# Nanobody edits against a DUF2059 domain-containing protein

The target is a DUF2059 domain-containing protein from Pseudomonadota.

Target sequence: MLATCTTVALAWAGHAVAAETPMVTGEQWTKSSEDVKKAYLIGMVNLMQVEVAYGGNNPPSDAQSFLPRLAKGLQGQTLDSVREGLNRWYGANPGRLQRPVLETIWFEMAVPGLKK

Starting nanobody, numbered sequentially: QVQLQESGGGLVQAGGSLRLSCAASERPVSRISMGWYRQAPGKEREFVATIYTSGYADYADSVKGRFTISRDNAKNTVYLQMNSLKPEDTAVYYCAAEDPEGPDDTQYWGQGTQVTVSS

Predicted complex (target, then binder):
């Protein structure tokens, strides 16, 4: 009788393996080489570029979508300026290394850029 | 916009414990970063603890090992468990939140709750 296997399989169907990947934090950032940091940021930028391109003729509203707002807030930044900005922020905030890198980019860099 | 309501402050003897609560509205606490800051008379407001959207937490050096921040998604509330309290912990404690999906530069603050630790 295999009834328990069916029930267990349905209970686990909602958990994608990608959802289990931990967020990169200041802990990993500060321990990484500058080349690894740059590669991380290139991945973020490529995702933003895909989101903008896929939006085509019907892009999501800035107020409703995080990625277009992130891209807009970072318009005045380069990969190097974001990388160095993160280095500075975590260097000045050694008690906050568990802050996710993407949250630090958003609040400390993108949001100020949206005000301009 | 997020509204924050603190509770749980009061007077306690040194060595005692208190638990502060911060109930949030309008946004699930799982989608915002929430934390606690404190301000003693004549001093600048200082960081105490934050729990991030990831569920990880940071603590000021002065409270590590004594304070624990936690999140209850079902009650939409963040707690600060304060153990082994010292007179130096006397301050007004403020709940604060950062909402990455909210309007620009949005850091939300509660009204504050007084914690007094007598020697």
């Amino acid at each position: 009788m295999l009834a328990t296997c069916t029930t267990v399989a349905l209970a686990w169907a909602g958990h994608a393996v990608a959802a289990e990947t931990p967020m990169v934090t200041g802990e990993q950032w500060t321990k990484s080489s500058e080349d690894v940091k740059k590669a991380y940021l290139i991945g973020m930028v490529n995702l933003m570029q895909v989101e903008v391109a896929y939006g085509g003729n019907n892009p999501p509203s800035d107020a409703q979508s995080f990625l277009p707002r992130l891209a807009k807030g970072l318009q005045g930044q380069t990969l190097d300026s974001v990388r160095e900005g993160l280095n500075r922020w975590y260097g000045a905030n050694p008690g906050r290394l568990q802050r996710p890198v993407l949250e630090t980019i958003w609040f400390e860099m993108a949001v100020p850029g949206l005000k301009k | 916009q997020v509204q924050l309501q603190e509770s749980g402050g009061g007077l306690v003897q040194a060595g005692g414990s208190l638990r502060l609560s911060c109930a949030a509205s309008e946004r699930p606490v799982s989608r915002i970063s929430m934390g606690w800051y404190r301000q003693a008379p004549g001093k600048e407001r200082e960081f105490v603890a934050t729990i991030y959207t990831s569920g990880y937490a940071d603590y000021a050096d002065s409270v590590k090992g004594r304070f624990t921040i936690s999140r209850d998604n079902a009650k939409n509330t963040v707690y600060l468990q304060m153990n082994s309290l010292k007179p130096e912990d006397t301050a007004v404690y403020y709940c604060a939140a950062e909402d990455p999906e909210g309007p620009d530069d949005t850091q939300y603050w509660g009204q504050g709750t007084q914690v007094t630790v007598s020697s």

All structures and effects on binding are a model's predictions, presumably reasonable but not measured.

## Y to S at position 56, P to T at position 100

The binder's Y56, in CDR2, rests against target T25 and Q98, while its P100, in CDR3, contacts target W106 and F107. The edits are predicted to be tolerated, but are not kept. S56 hydrogen-bonds to the Q98 backbone and T100 packs against both aromatics, perhaps offsetting the lost contacts.

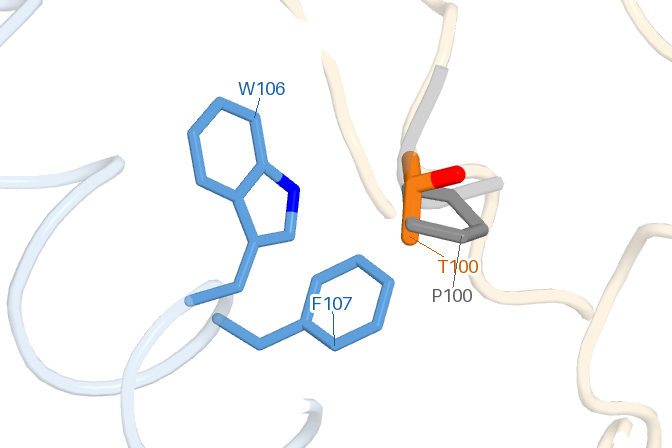
P to T at position 100, with the old side chain gray, the new one orange, and target W106 and F107 blue. Throughout, dashed lines are the polar contacts of just the one model drawn; the discussion ignores those that don't recur across predictions.

## Y to S at position 56, Q to R at position 107

Y56 again starts against target T25 and Q98, and the binder's Q107, in CDR3, has no steady partner. This mutant is predicted to bind better and becomes the parent sequence. S56 only grazes Q98, while R107 forms a salt bridge with target E108, which may outweigh repulsion from target R99.

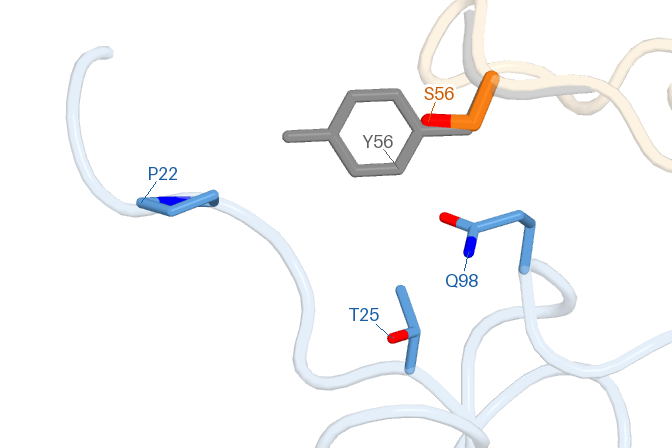
Y to S at position 56, with target P22, T25 and Q98.

## D to Q at position 58, T to L at position 106

D58, in CDR2, hydrogen-bonds to the target backbone at Q98 and R99. T106, in CDR3, meets target F107 and V111. Predicted affinity is far lower, and the mutant cannot be placed reliably. Longer, neutral glutamine may fit the loop backbone poorly, though leucine could share the blame.

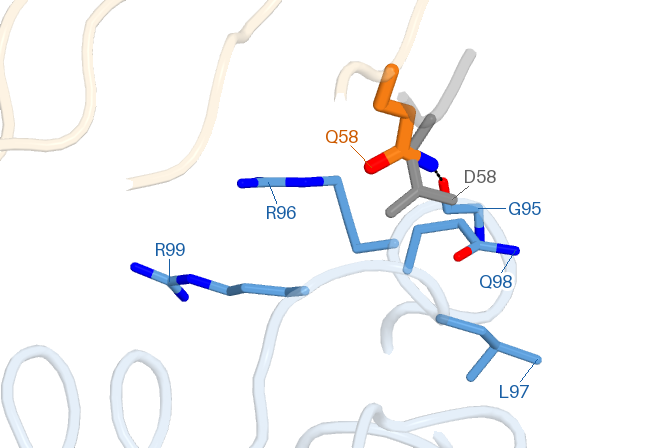
D to Q at position 58, overlaid on the parent pose, with target G95 through R99.

## T to F at position 53, E to Y at position 101

T53, in CDR2, brushes target E103, and E101, in CDR3, makes no lasting contact. The pair is predicted to boost binding and is carried forward. F53 lies against target M23, P100 and E103, and Y101 against target A63, S65 and F66. Either ring may help by covering more surface.

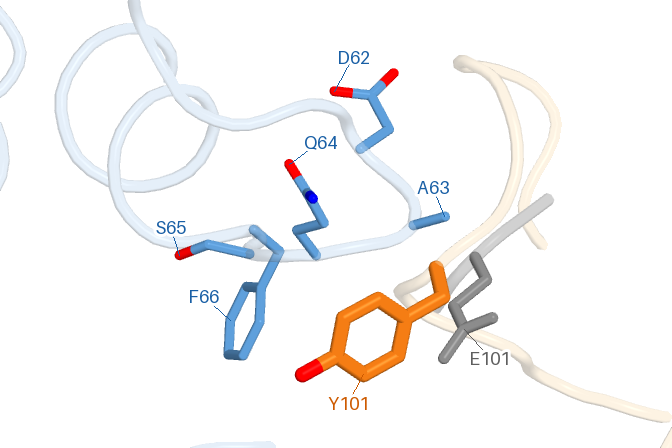
E to Y at position 101, with target D62 through F66.

## F to S at position 53, S to T at position 54

F53 covers target M23, P100 and E103, and neighboring S54 skims the first two. Predicted affinity is about the same, so the parent sequence stays. S53 hydrogen-bonds to E103 and T54 packs against M23, plausibly dividing the ring's work between them.

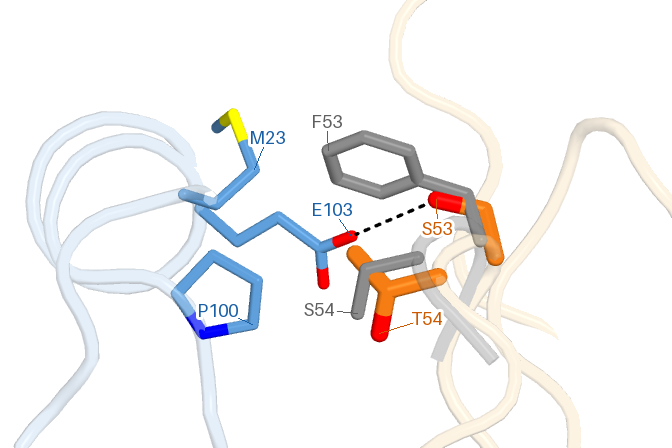
F to S at position 53 and S to T at position 54, with target M23, P100 and E103.

## A to T at position 57, D to M at position 105

A57, in CDR2, just reaches target Q98, while D105, in CDR3, has no steady partner in this parent sequence. The edits are computed to be favorable, and both are kept. T57 remains peripheral, but M105 settles against target V111 and L114, and binder P100 gains target F66. Added hydrophobic packing is a plausible cause, although binder Y101 and T106 lose some contact.

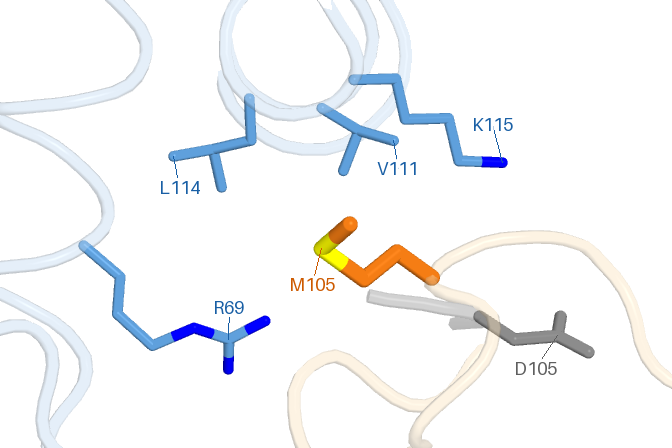
D to M at position 105, with target R69, V111, L114 and K115.

## Y to Q at position 101, M to D at position 105

Y101 now only skirts target A63 through F66 and R69, while M105 sits on target V111 and L114. The mutant is predicted to bind about as well and is not adopted. Q101 grazes target R69, and D105 target K115. Binder T106 regains target F107, possibly compensating for the missing methionine.

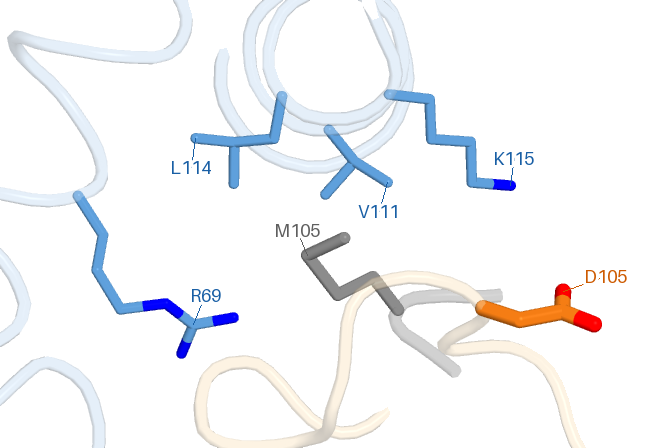
M to D at position 105, with target R69, V111, L114 and K115.

## F to S at position 53, M to D at position 105

F53 contacts target M23, P100 and E103, and M105 contacts target V111 and L114. Replacing both is predicted to diminish binding. S53 finds no steady partner, though D105 forms a salt bridge with target K115. Each edit appears in a tolerated pair above, so modest packing losses may add up, or the companion edits there may compensate.

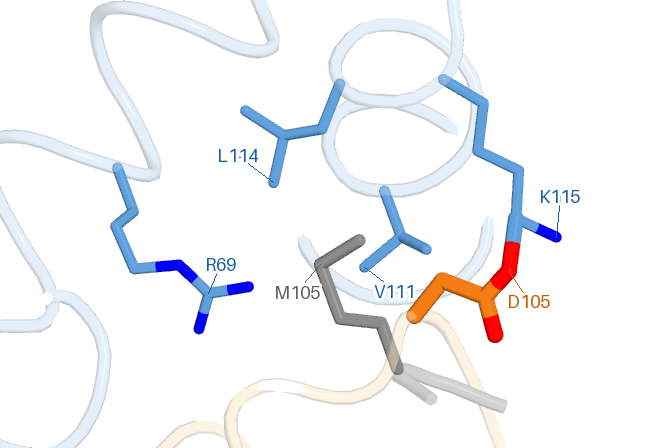
M to D at position 105, beside target R69, V111, L114 and K115.

## D to Q at position 58, E to F at position 98

D58 hydrogen-bonds to the target backbone from L97 to R99. The binder's E98, in CDR3, forms a salt bridge with target R99 and touches target F107. This mutant is predicted to bind far worse, and no dependable pose emerges. Removing both carboxylates probably releases the target loop, but their shares cannot be separated.

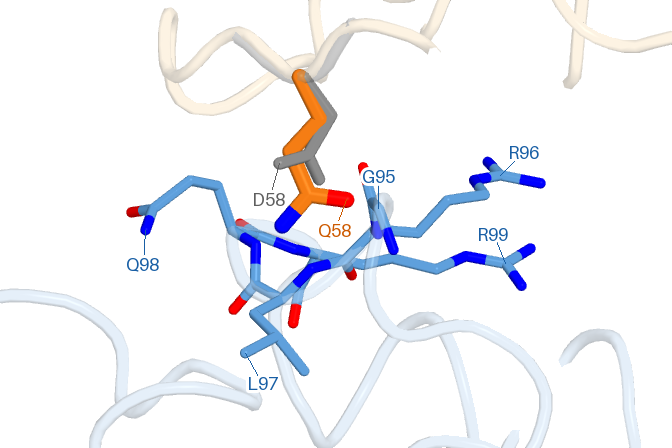
D to Q at position 58, overlaid on the parent pose, with target G95 through R99.

## Y to N at position 52, Y to D at position 101

Y52, in CDR2, hydrogen-bonds to target R96 and lies along target Q98, R99 and P100. Y101 sits loosely near target F66. The pair is predicted to be severely damaging. N52 reaches the Q98 backbone and target P100 but loses R96 and R99, and D101 has no steady contact. Asparagine seems too small to replace the ring.

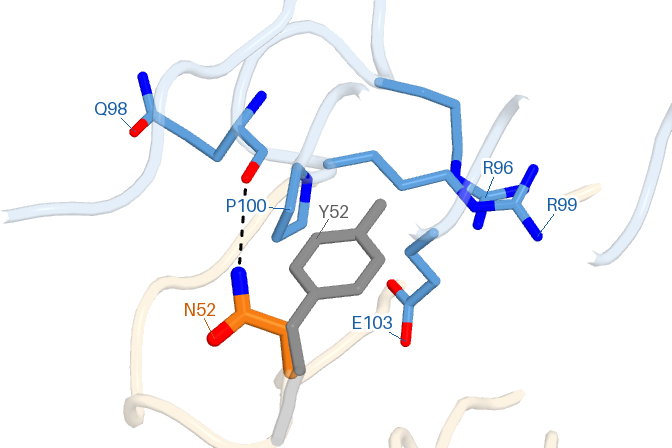
Y to N at position 52, with target R96, Q98, R99 and P100.

## S to G at position 56, D to K at position 58

Binder S56 and D58 both hydrogen-bond to the target backbone around Q98. Predicted affinity is much lower, with no trustworthy placement of the mutant. Lysine cannot accept hydrogen bonds as aspartate does and may repel target R96 and R99, while glycine may loosen CDR2.

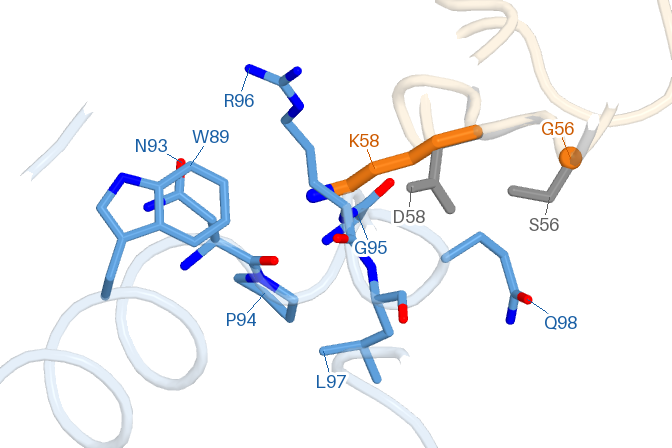
S to G at position 56 and D to K at position 58, overlaid on the parent pose, with target W89 and N93 through Q98.

## Y to H at position 52, D to N at position 99

Y52 spans target R96, Q98, R99 and P100, whereas D99, in CDR3, hardly meets target F107. The edits are computed to be strongly unfavorable. H52 retains the packing but hydrogen-bonds to target E103 instead of R96, and N99 stays marginal. The tyrosine hydroxyl may matter, as may the charge lost at position 99.

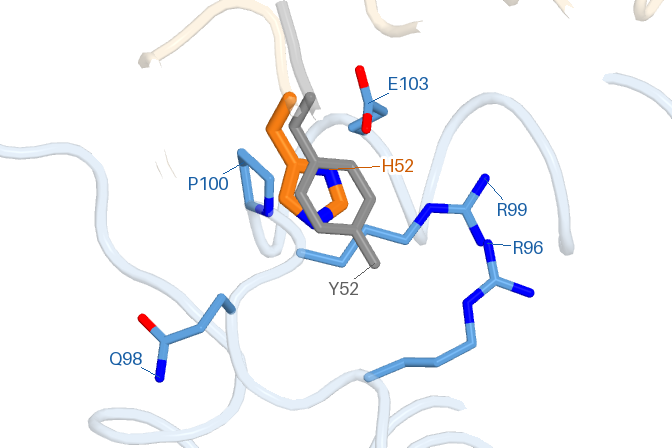
Y to H at position 52, with target R96, Q98, R99, P100 and E103.

## Y to N at position 52, P to S at position 100

Y52 lines the target loop from R96 onward, and binder P100 nestles against target F66, W106 and F107. The mutant is predicted to bind much worse. N52 again loses R96 and R99, while S100 keeps a backbone hydrogen bond to target R69 but loses F66. Reduced packing at either site could be responsible.

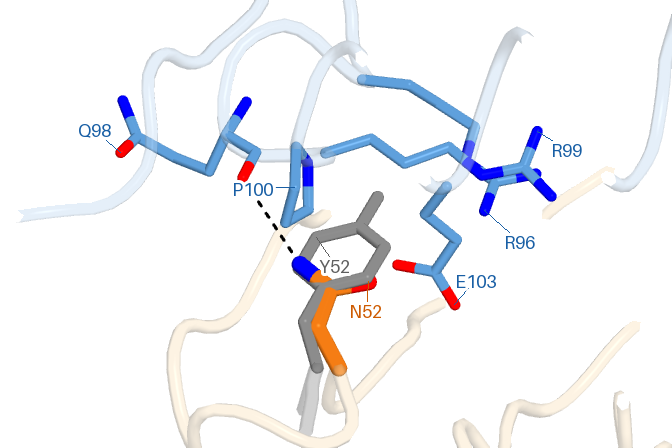
Y to N at position 52, beside target R96, Q98, R99 and P100.

## Y to N at position 52, T to L at position 106

Y52 holds the same target loop, while T106 lightly touches target K115. These edits are predicted to diminish binding sharply. N52 makes only glancing contacts, and L106 packs against target V111 and K115. The added helix contact apparently cannot make up for the tyrosine.

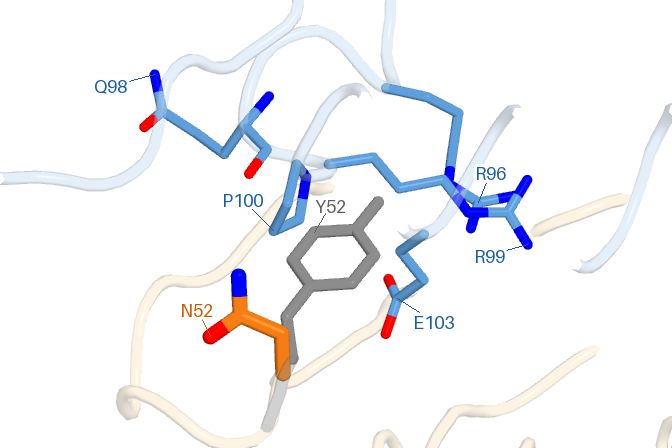
Y to N at position 52, with target R96, Q98, P100 and E103.

## D to T at position 58, P to N at position 100

D58 grips the target backbone from L97 to R99, and binder P100 meets target F66, W106 and F107. Predicted affinity is far lower, and the pose is too uncertain to assign contacts. The missing aspartate is the likely cause, given the other mutants at position 58, though losing proline's rigidity could contribute.

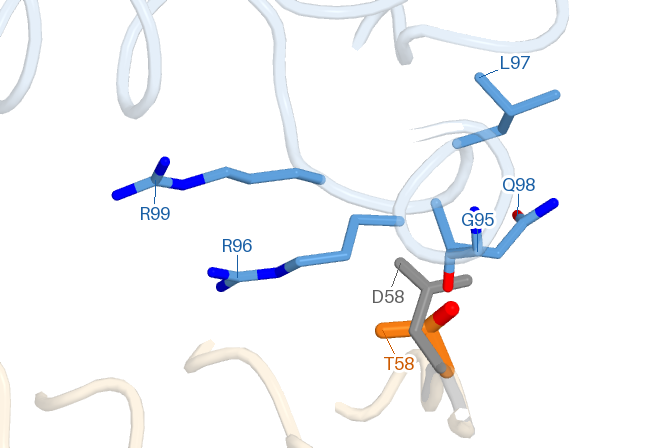
D to T at position 58, overlaid on the parent pose, with target G95 through R99.

## E to L at position 98, Y to D at position 101

Binder E98 pairs with target R99 despite lying near the target's acidic E103 and E108, while Y101 skims the region around target F66. This mutant is predicted to bind worse. L98 keeps contact with target F107 but cannot form the salt bridge, and D101 stays peripheral. The lost charge pair may explain this, as may binder P100 losing F66.

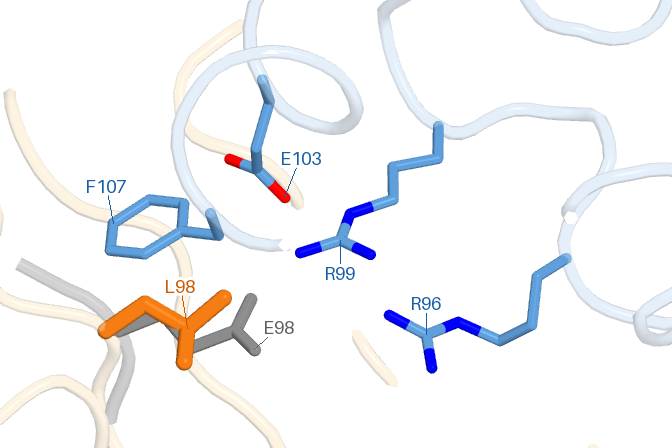
E to L at position 98, with target R96, R99, E103 and F107.

## The resulting design and what the predictions favor

Best-ranked sequence: QVQLQESGGGLVQAGGSLRLSCAASERPVSRISMGWYRQAPGKEREFVATIYFSGSTDYADSVKGRFTISRDNAKNTVYLQMNSLKPEDTAVYYCAAEDPYGPDMTRYWGQGTQVTVSS

This design carries F53, S56, T57, Y101, M105 and R107. It is predicted to bind far better than the start, with moderate confidence in the modelled interface.

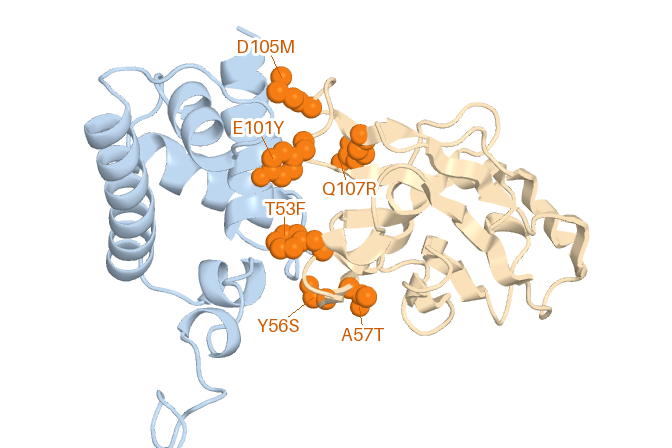
The whole complex, with the target pale blue, the binder pale orange, and side chains that differ from the start as orange spheres.

Above all, the predictions favor a close fit to the target loop from G95 to P100. On the binder, that means aspartate at position 58 to hydrogen-bond to the backbone, and tyrosine at position 52 to pack along the loop and reach target R96. Every mutant replacing either is predicted to bind far worse, although each carries a second edit.

The predictions also favor keeping binder E98 beside target R99, and hydrophobic side chains at position 53, against target M23 and P100, and position 105, against target V111 and L114. Binder P100 suits the target's aromatic patch, though threonine is tolerated in one pairing, and positions 56 and 101 allow some variety. R107 arrives in a favorable pair, but its salt bridge to target E108 comes and goes. The predictions argue against shrinking Y52, neutralizing or reversing the charge of D58, and giving up F53 and M105 together.